Scientist: Which surface of the target does this nanobody cover?

Colleague: A largely helical face of an MmcQ/YjbR family DNA-binding protein from Opitutaceae, along with nearby loops and the C-terminal tail. All structures and binding effects here come from computation, not measurement.

Scientist: The target sequence is: MAATLTLVRRLALALPEVTERLCHGTPTFYVRKKLMLRMWEDGETLVCKLPMELRDTLIDEAPDVFSTTDHYRDYPTVLINLNAVSPSVLATRITAAWREVAPAKLVAQHPTLST

The starting nanobody is: QVQLVESGGGLVQAGGSLRLSCAASGRTDYLLGVGWFRQAPGKEREIVGAISLILDTTYYADSVRGRVTISRDYAQNTVYLQMNSLKPEDTAVYYCAASKSSFPSRLLRPSGEDYWGQGTQVTVSS

This is the structural model for those sequences.
Amino acid sequence: MAATLTLVRRLALALPEVTERLCHGTPTFYVRKKLMLRMWEDGETLVCKLPMELRDTLIDEAPDVFSTTDHYRDYPTVLINLNAVSPSVLATRITAAWREVAPAKLVAQHPTLST
Amino acid sequence: QVQLVESGGGLVQAGGSLRLSCAASGRTDYLLGVGWFRQAPGKEREIVGAISLILDTTYYADSVRGRVTISRDYAQNTVYLQMNSLKPEDTAVYYCAASKSSFPSRLLRPSGEDYWGQGTQVTVSS
Repeated sequence: MAATLTLVRRLALALPEVTERLCHGTPTFYVRKKLMLRMWEDGETLVCKLPMELRDTLIDEAPDVFSTTDHYRDYPTVLINLNAVSPSVLATRITAAWREVAPAKLVAQHPTLST
Repeated sequence: QVQLVESGGGLVQAGGSLRLSCAASGRTDYLLGVGWFRQAPGKEREIVGAISLILDTTYYADSVRGRVTISRDYAQNTVYLQMNSLKPEDTAVYYCAASKSSFPSRLLRPSGEDYWGQGTQVTVSS
């Protein structure tokens, strides 16, 4: 079954110090006030932080799941198609987004999530 | 870097089942795939099967198709190899490997950028 906003919320809010608020009218997730995830208005696309060098690899390997646009070209993000991504892949990407954005001290406090 | 630890091997009678585990630690967020390989004495290492960590799709070698299943537990960073209807020909050391490269073509051929476990022995008696 395709992923949903409900699943995104469940996965993101289970991570240490993650909060949700609206940003420009869409659900957006932060760790200590730094953006890690943002929903598009379509409810089917998730903007997800990641290392820039990993983005092109993910898009090349799974173009039905991962993409980008010219608008996001210079930002360290990937677009995730919630209709195509499996729950386990989504969980991996959301946890990795937390790890990428969270302060190093917070990441170090959670070794099962930090690596 | 990345450490992989296999477990679950042992001695089993033909027709039996075993579940092998491959637990990963370290910088696992860059890994794109995990594969299971085996090597019998005097033979070359061969792929058993693999899973894409970005698509959750699986590949199985013809010699084991229908008898093995690969699954993952993303919360524990663990990939499993369930083996059923075991035959004496399945006797081997089983290794997991993880790659920053795509499946299936790259995990069909070991490379220097892959991470390998130390292996777990599976022995199937007749």

Numbering runs sequentially along each chain, with no antibody scheme. Each mutant is compared with the template, the best design so far. What about D29E with P104K?

Colleague: In the binder's CDR1, D29 forms a salt bridge with target R99 and a backbone hydrogen bond to R93. P104, in CDR3, has no stable contact. Predicted affinity rises, and this mutant becomes the template. E29 only grazes the target, K104 brushes its D60 and E61, and binder N77 gains a hydrogen bond to T115. Lysine may suit that acidic patch, but neither edit can be credited alone.

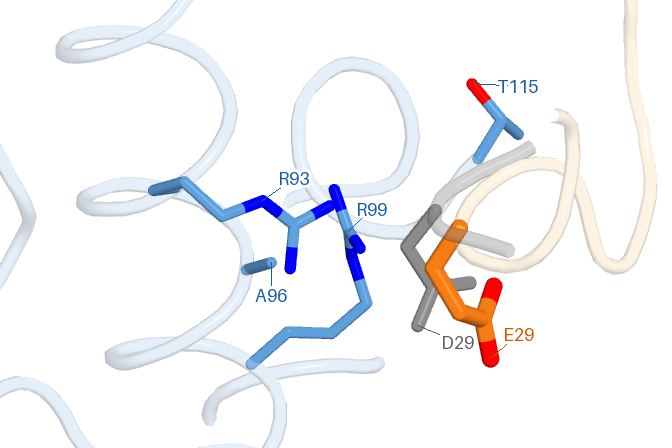
D29E near target R93, A96, R99 and T115, with the old side chain gray, the new one orange and target residues blue. Dashes in these pictures mark polar contacts in a single prediction; the text goes by what most predictions agree on, which may be fewer bonds.

Scientist: What does L31I do in CDR1?

Colleague: L31 has no lasting hold on the target. The edit is predicted to be damaging. Isoleucine makes no steady contact either, so the contacts don't explain the loss.

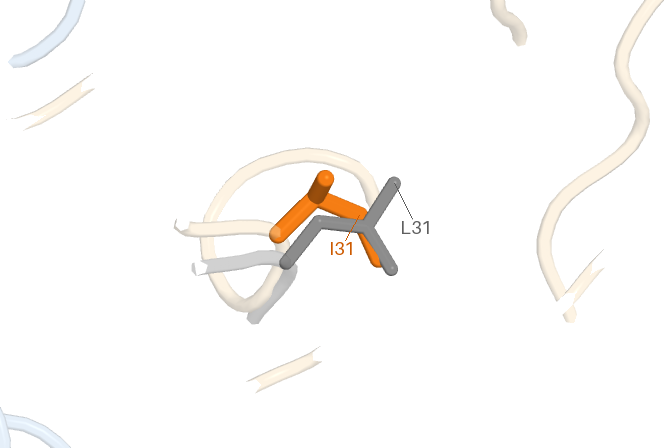
L31I, with no target residue close enough to draw.

Scientist: And T28I with L53V?

Colleague: T28, in CDR1, hydrogen-bonds to the backbone of target T115, while L53, in CDR2, skims target V89. Predicted binding is weaker. I28 rests against target S114 but has no hydroxyl to offer, and V53 still skims V89. Binder Y30 also loses its contacts with target E53 and L54, so CDR1 may sit less well.

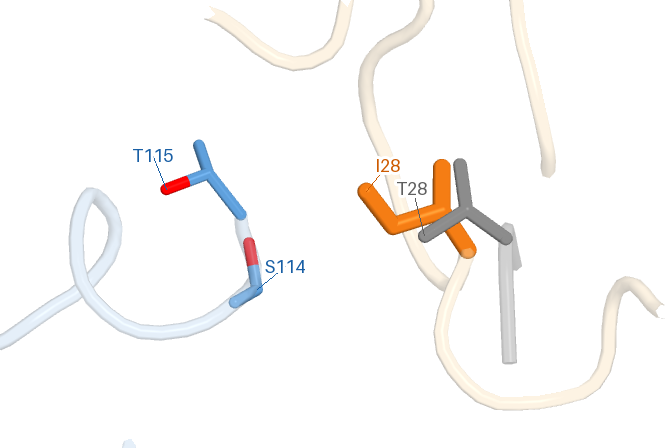
T28I beside target S114 and T115.

Scientist: How does F103R fare?

Colleague: F103, in CDR3, makes no steady target contact. This is a large predicted gain, and the edit joins the template. R103 forms salt bridges with target D60 and E61 and packs against E61, while binder S101 and the S102 backbone gain hydrogen bonds to E61. A long, positive side chain probably anchors the loop on acids that phenylalanine cannot pair with.

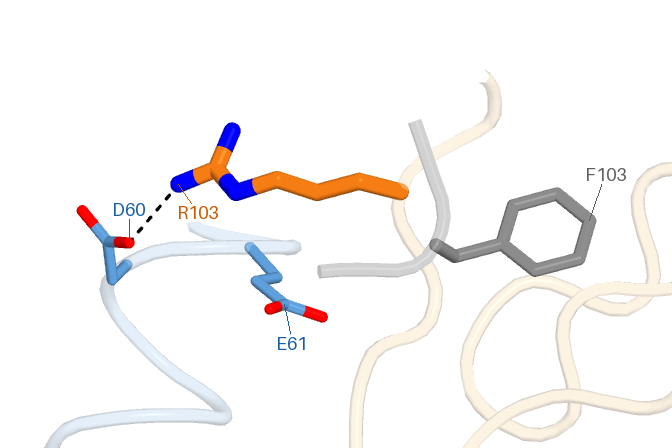
F103R with target D60 and E61.

Scientist: What about L53R and D56N in CDR2?

Colleague: L53 lightly touches target V89, and D56 hydrogen-bonds to target S86 and S88. Predicted affinity falls sharply. R53 merely brushes the surface, N56 keeps only the S88 bond, and binder I54 and L55 leave target A62. The loop seems to be displaced, though either edit could be responsible.

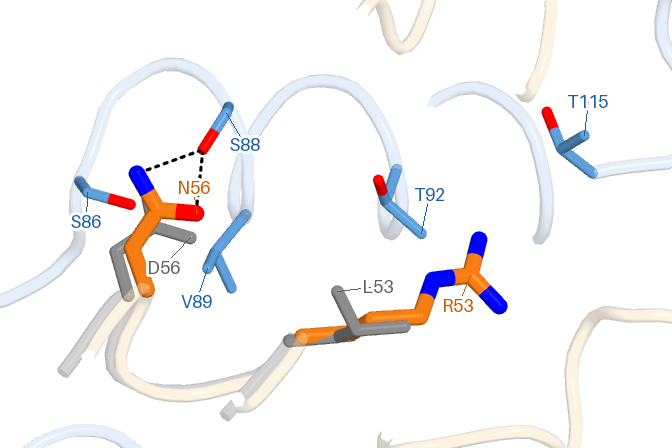
L53R and D56N near target S86, S88, V89, T92 and T115.

Scientist: And L53F with D56A?

Colleague: These replace the same light touch on V89 and the same serine bonds. The pair is predicted to be harmful. F53 adds no real packing, and alanine has no side-chain oxygen to bond with the serines, which plausibly contributes.

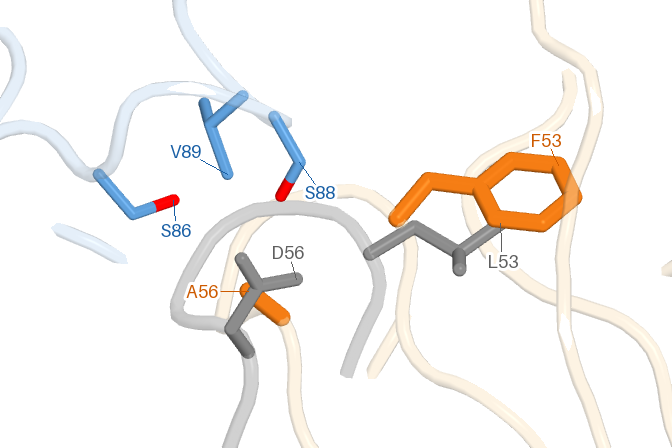
L53F and D56A near target S86, S88 and V89.

Scientist: What happens with S101G and S102A in CDR3?

Colleague: Both serines hydrogen-bond to target E61, with S102 also using its backbone. The result is a large predicted loss. G101 hardly reaches E61 and A102 only packs against it. The R103 backbone gains a bond to E61, but that apparently cannot replace hydroxyls donating to the carboxylate.

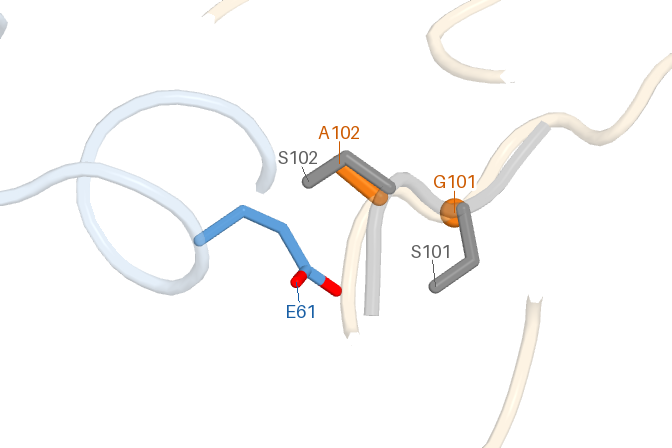
S101G and S102A beside target E61.

Scientist: How about T57S in CDR2?

Colleague: Binder T57 has no consistent contact with the target. The edit is predicted to be tolerated, with no clear change, so the template stays. Serine makes no contact either, and the missing methyl seems unimportant.

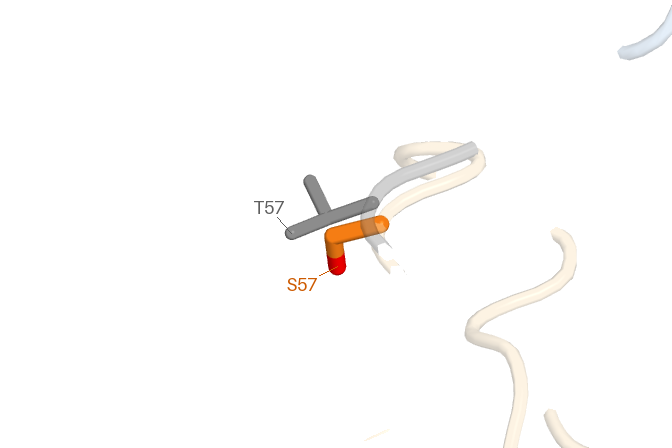
T57S, with no target residue near enough to show.

Scientist: What about L32S with L55A?

Colleague: In the template, CDR1's L32 lies against target L54, T57 and L58, and CDR2's L55 against target A62. Predicted binding is much weaker. The mutant has no reliable modelled placement, so its contacts cannot be read. Shrinking both leucines probably removes important nonpolar packing, but their shares cannot be separated.

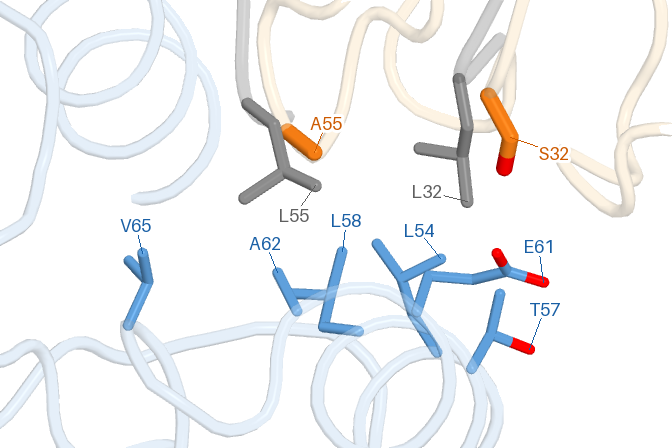
L32S and L55A with target L54, T57, L58, E61, A62 and V65.

Scientist: And D56E?

Colleague: D56 is the binder's link to target S86 and S88. The edit is predicted to be harmless, about level with the template, and is not kept. Glutamate bonds to both serines and also packs against target V89, suggesting that a carboxylate of either length fits. Binder T28 loses its bond to the T115 backbone without apparent net cost.

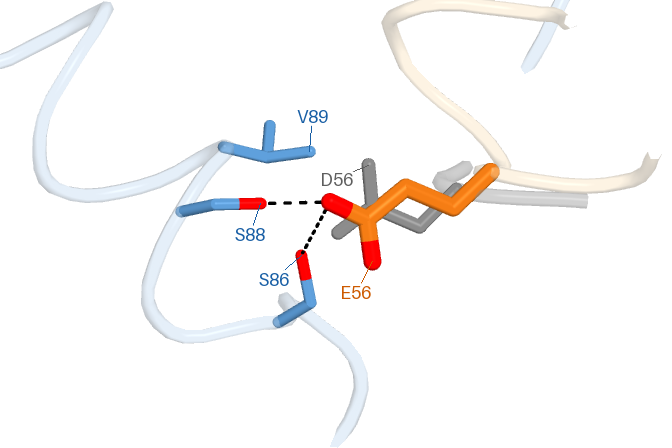
D56E with target S86, S88 and V89.

Scientist: What do G26S and T28S do in CDR1?

Colleague: G26 grazes target R99, S114 and T115, while T28 both bonds to and packs against T115. Together they are predicted to be very damaging. S26 and binder R27 now lean on T115, but S28 has no steady contact. Binder E29 gains packing on target L54 yet loses the backbone bond to R93 that it makes in the template. Losing glycine's flexibility or threonine's methyl may reshape the loop.

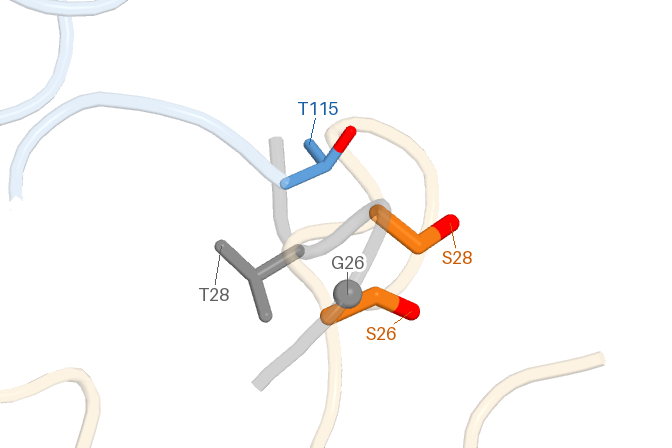
G26S and T28S beside target T115.

Scientist: How does D56S compare?

Colleague: Again, the aspartate hydrogen-bonds to target S86 and S88. Predicted affinity falls. Serine holds no stable contact, probably because it is too short and a poorer hydrogen-bond acceptor than a carboxylate.

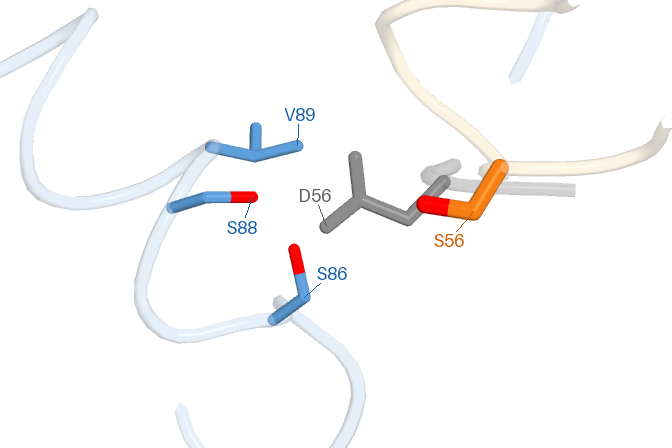
D56S near target S86, S88 and V89.

Scientist: And D56G?

Colleague: That removes the serine-bonding side chain entirely. The predicted loss is large. G56 makes no steady contact, binder L55 leaves target A62, and framework R72 loses its hydrogen bond to target T92. Glycine may loosen CDR2 as well as giving up the bonds.

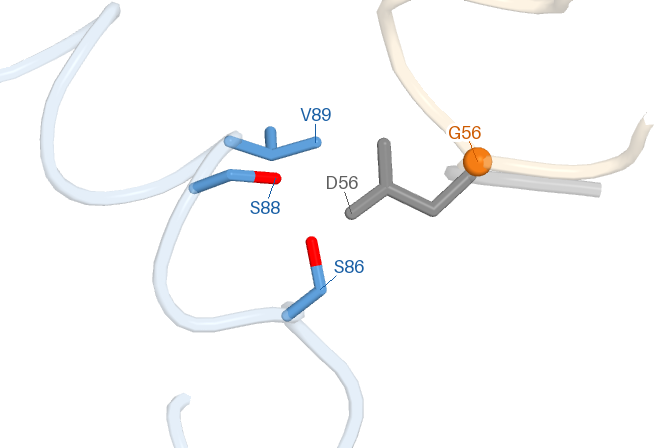
D56G near target S86, S88 and V89.

Scientist: What about S102Y with R103Y?

Colleague: S102 hydrogen-bonds to target E61, and R103 pairs with both D60 and E61. Predicted binding is far weaker. Y102 only packs on E61, Y103 finds no stable partner, and binder S101 loses its E61 bond. Bulky, neutral rings seem a poor match for this acidic patch.

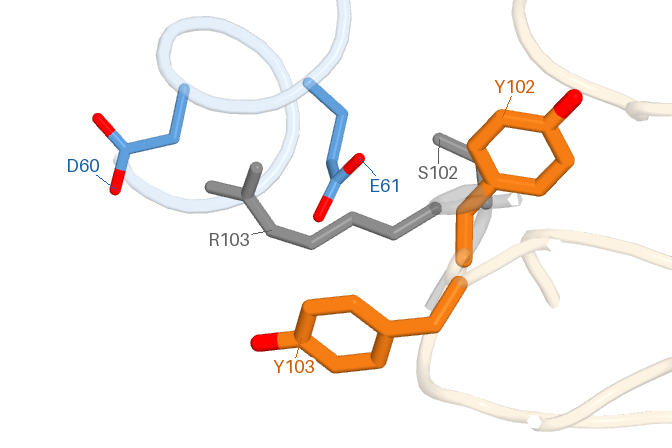
S102Y and R103Y with target D60 and E61.

Scientist: How does L53W do?

Colleague: Binder L53 makes only glancing contact with target V89. The edit is predicted to be strongly harmful. Tryptophan touches V89 just as lightly, so the contacts don't account for it. Its bulk might disturb the binder's own loops.

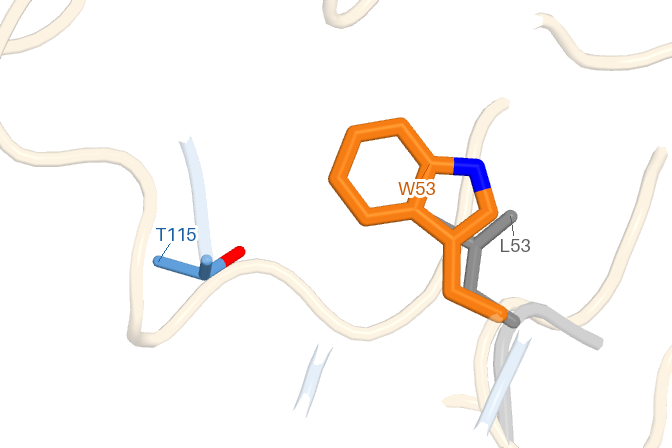
L53W with target T115.

Scientist: And E29M?

Colleague: In the template, E29 forms a salt bridge with target R99 and a backbone hydrogen bond to R93. The edit is predicted to be advantageous and is carried forward. Methionine keeps the backbone bond and packs against target P51, L54 and A96. Covering that nonpolar patch is probably worth more than the lost salt bridge.

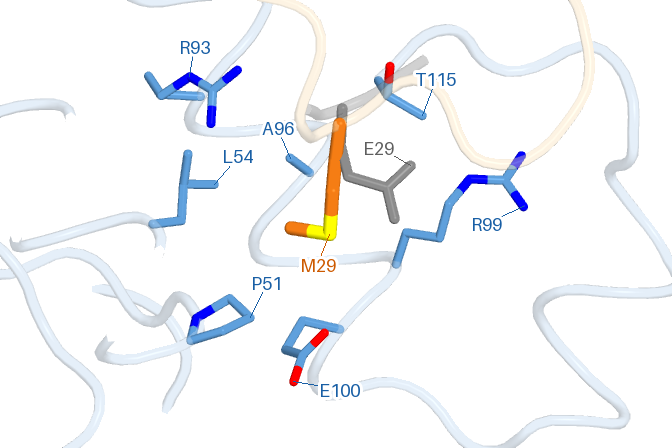
E29M among target P51, L54, R93, A96, R99, E100 and T115.

Scientist: Which design is best overall?

Colleague: That mutant, which differs from the start by D29M, F103R and P104K. Its predicted binding is much stronger than the starting design's, and its interface is modelled with confidence.

Its sequence is: QVQLVESGGGLVQAGGSLRLSCAASGRTMYLLGVGWFRQAPGKEREIVGAISLILDTTYYADSVRGRVTISRDYAQNTVYLQMNSLKPEDTAVYYCAASKSSRKSRLLRPSGEDYWGQGTQVTVSS

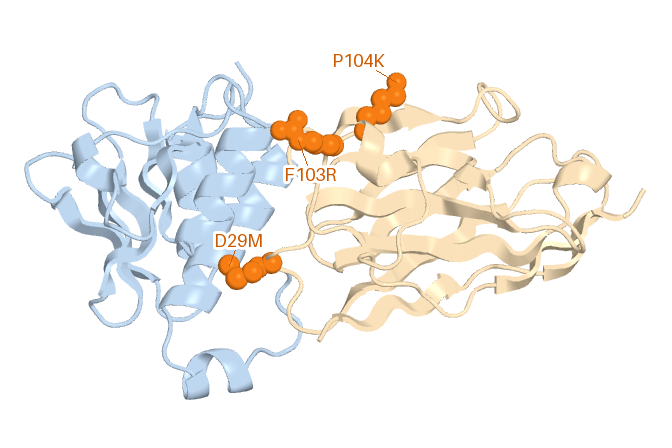
The whole final complex, with the target pale blue, the binder pale orange and side chains that differ from the start as orange spheres.

Scientist: So what does this target want from a binder?

Colleague: The predictions favor positive charge and hydrogen-bond donors at the target's D60 and E61, supplied by binder R103, S101 and S102. They favor nonpolar packing from binder M29, Y30, L32, I54 and L55 across target P51, L54, T57, L58, A62 and A96. Target S86 and S88 are best met by aspartate or glutamate at binder position 56. Binder T28 at target T115, R72 at T92, and Y74 at S88 and A91 complete the modelled interface, though those framework residues are untested.

The predictions disfavor serine or glycine at binder position 56, shrinking L32 and L55 together, stripping CDR3's hydroxyls or putting tyrosines at 102 and 103, and pairing G26S with T28S. They also favor keeping binder L31 and L53, despite how little those residues touch the target.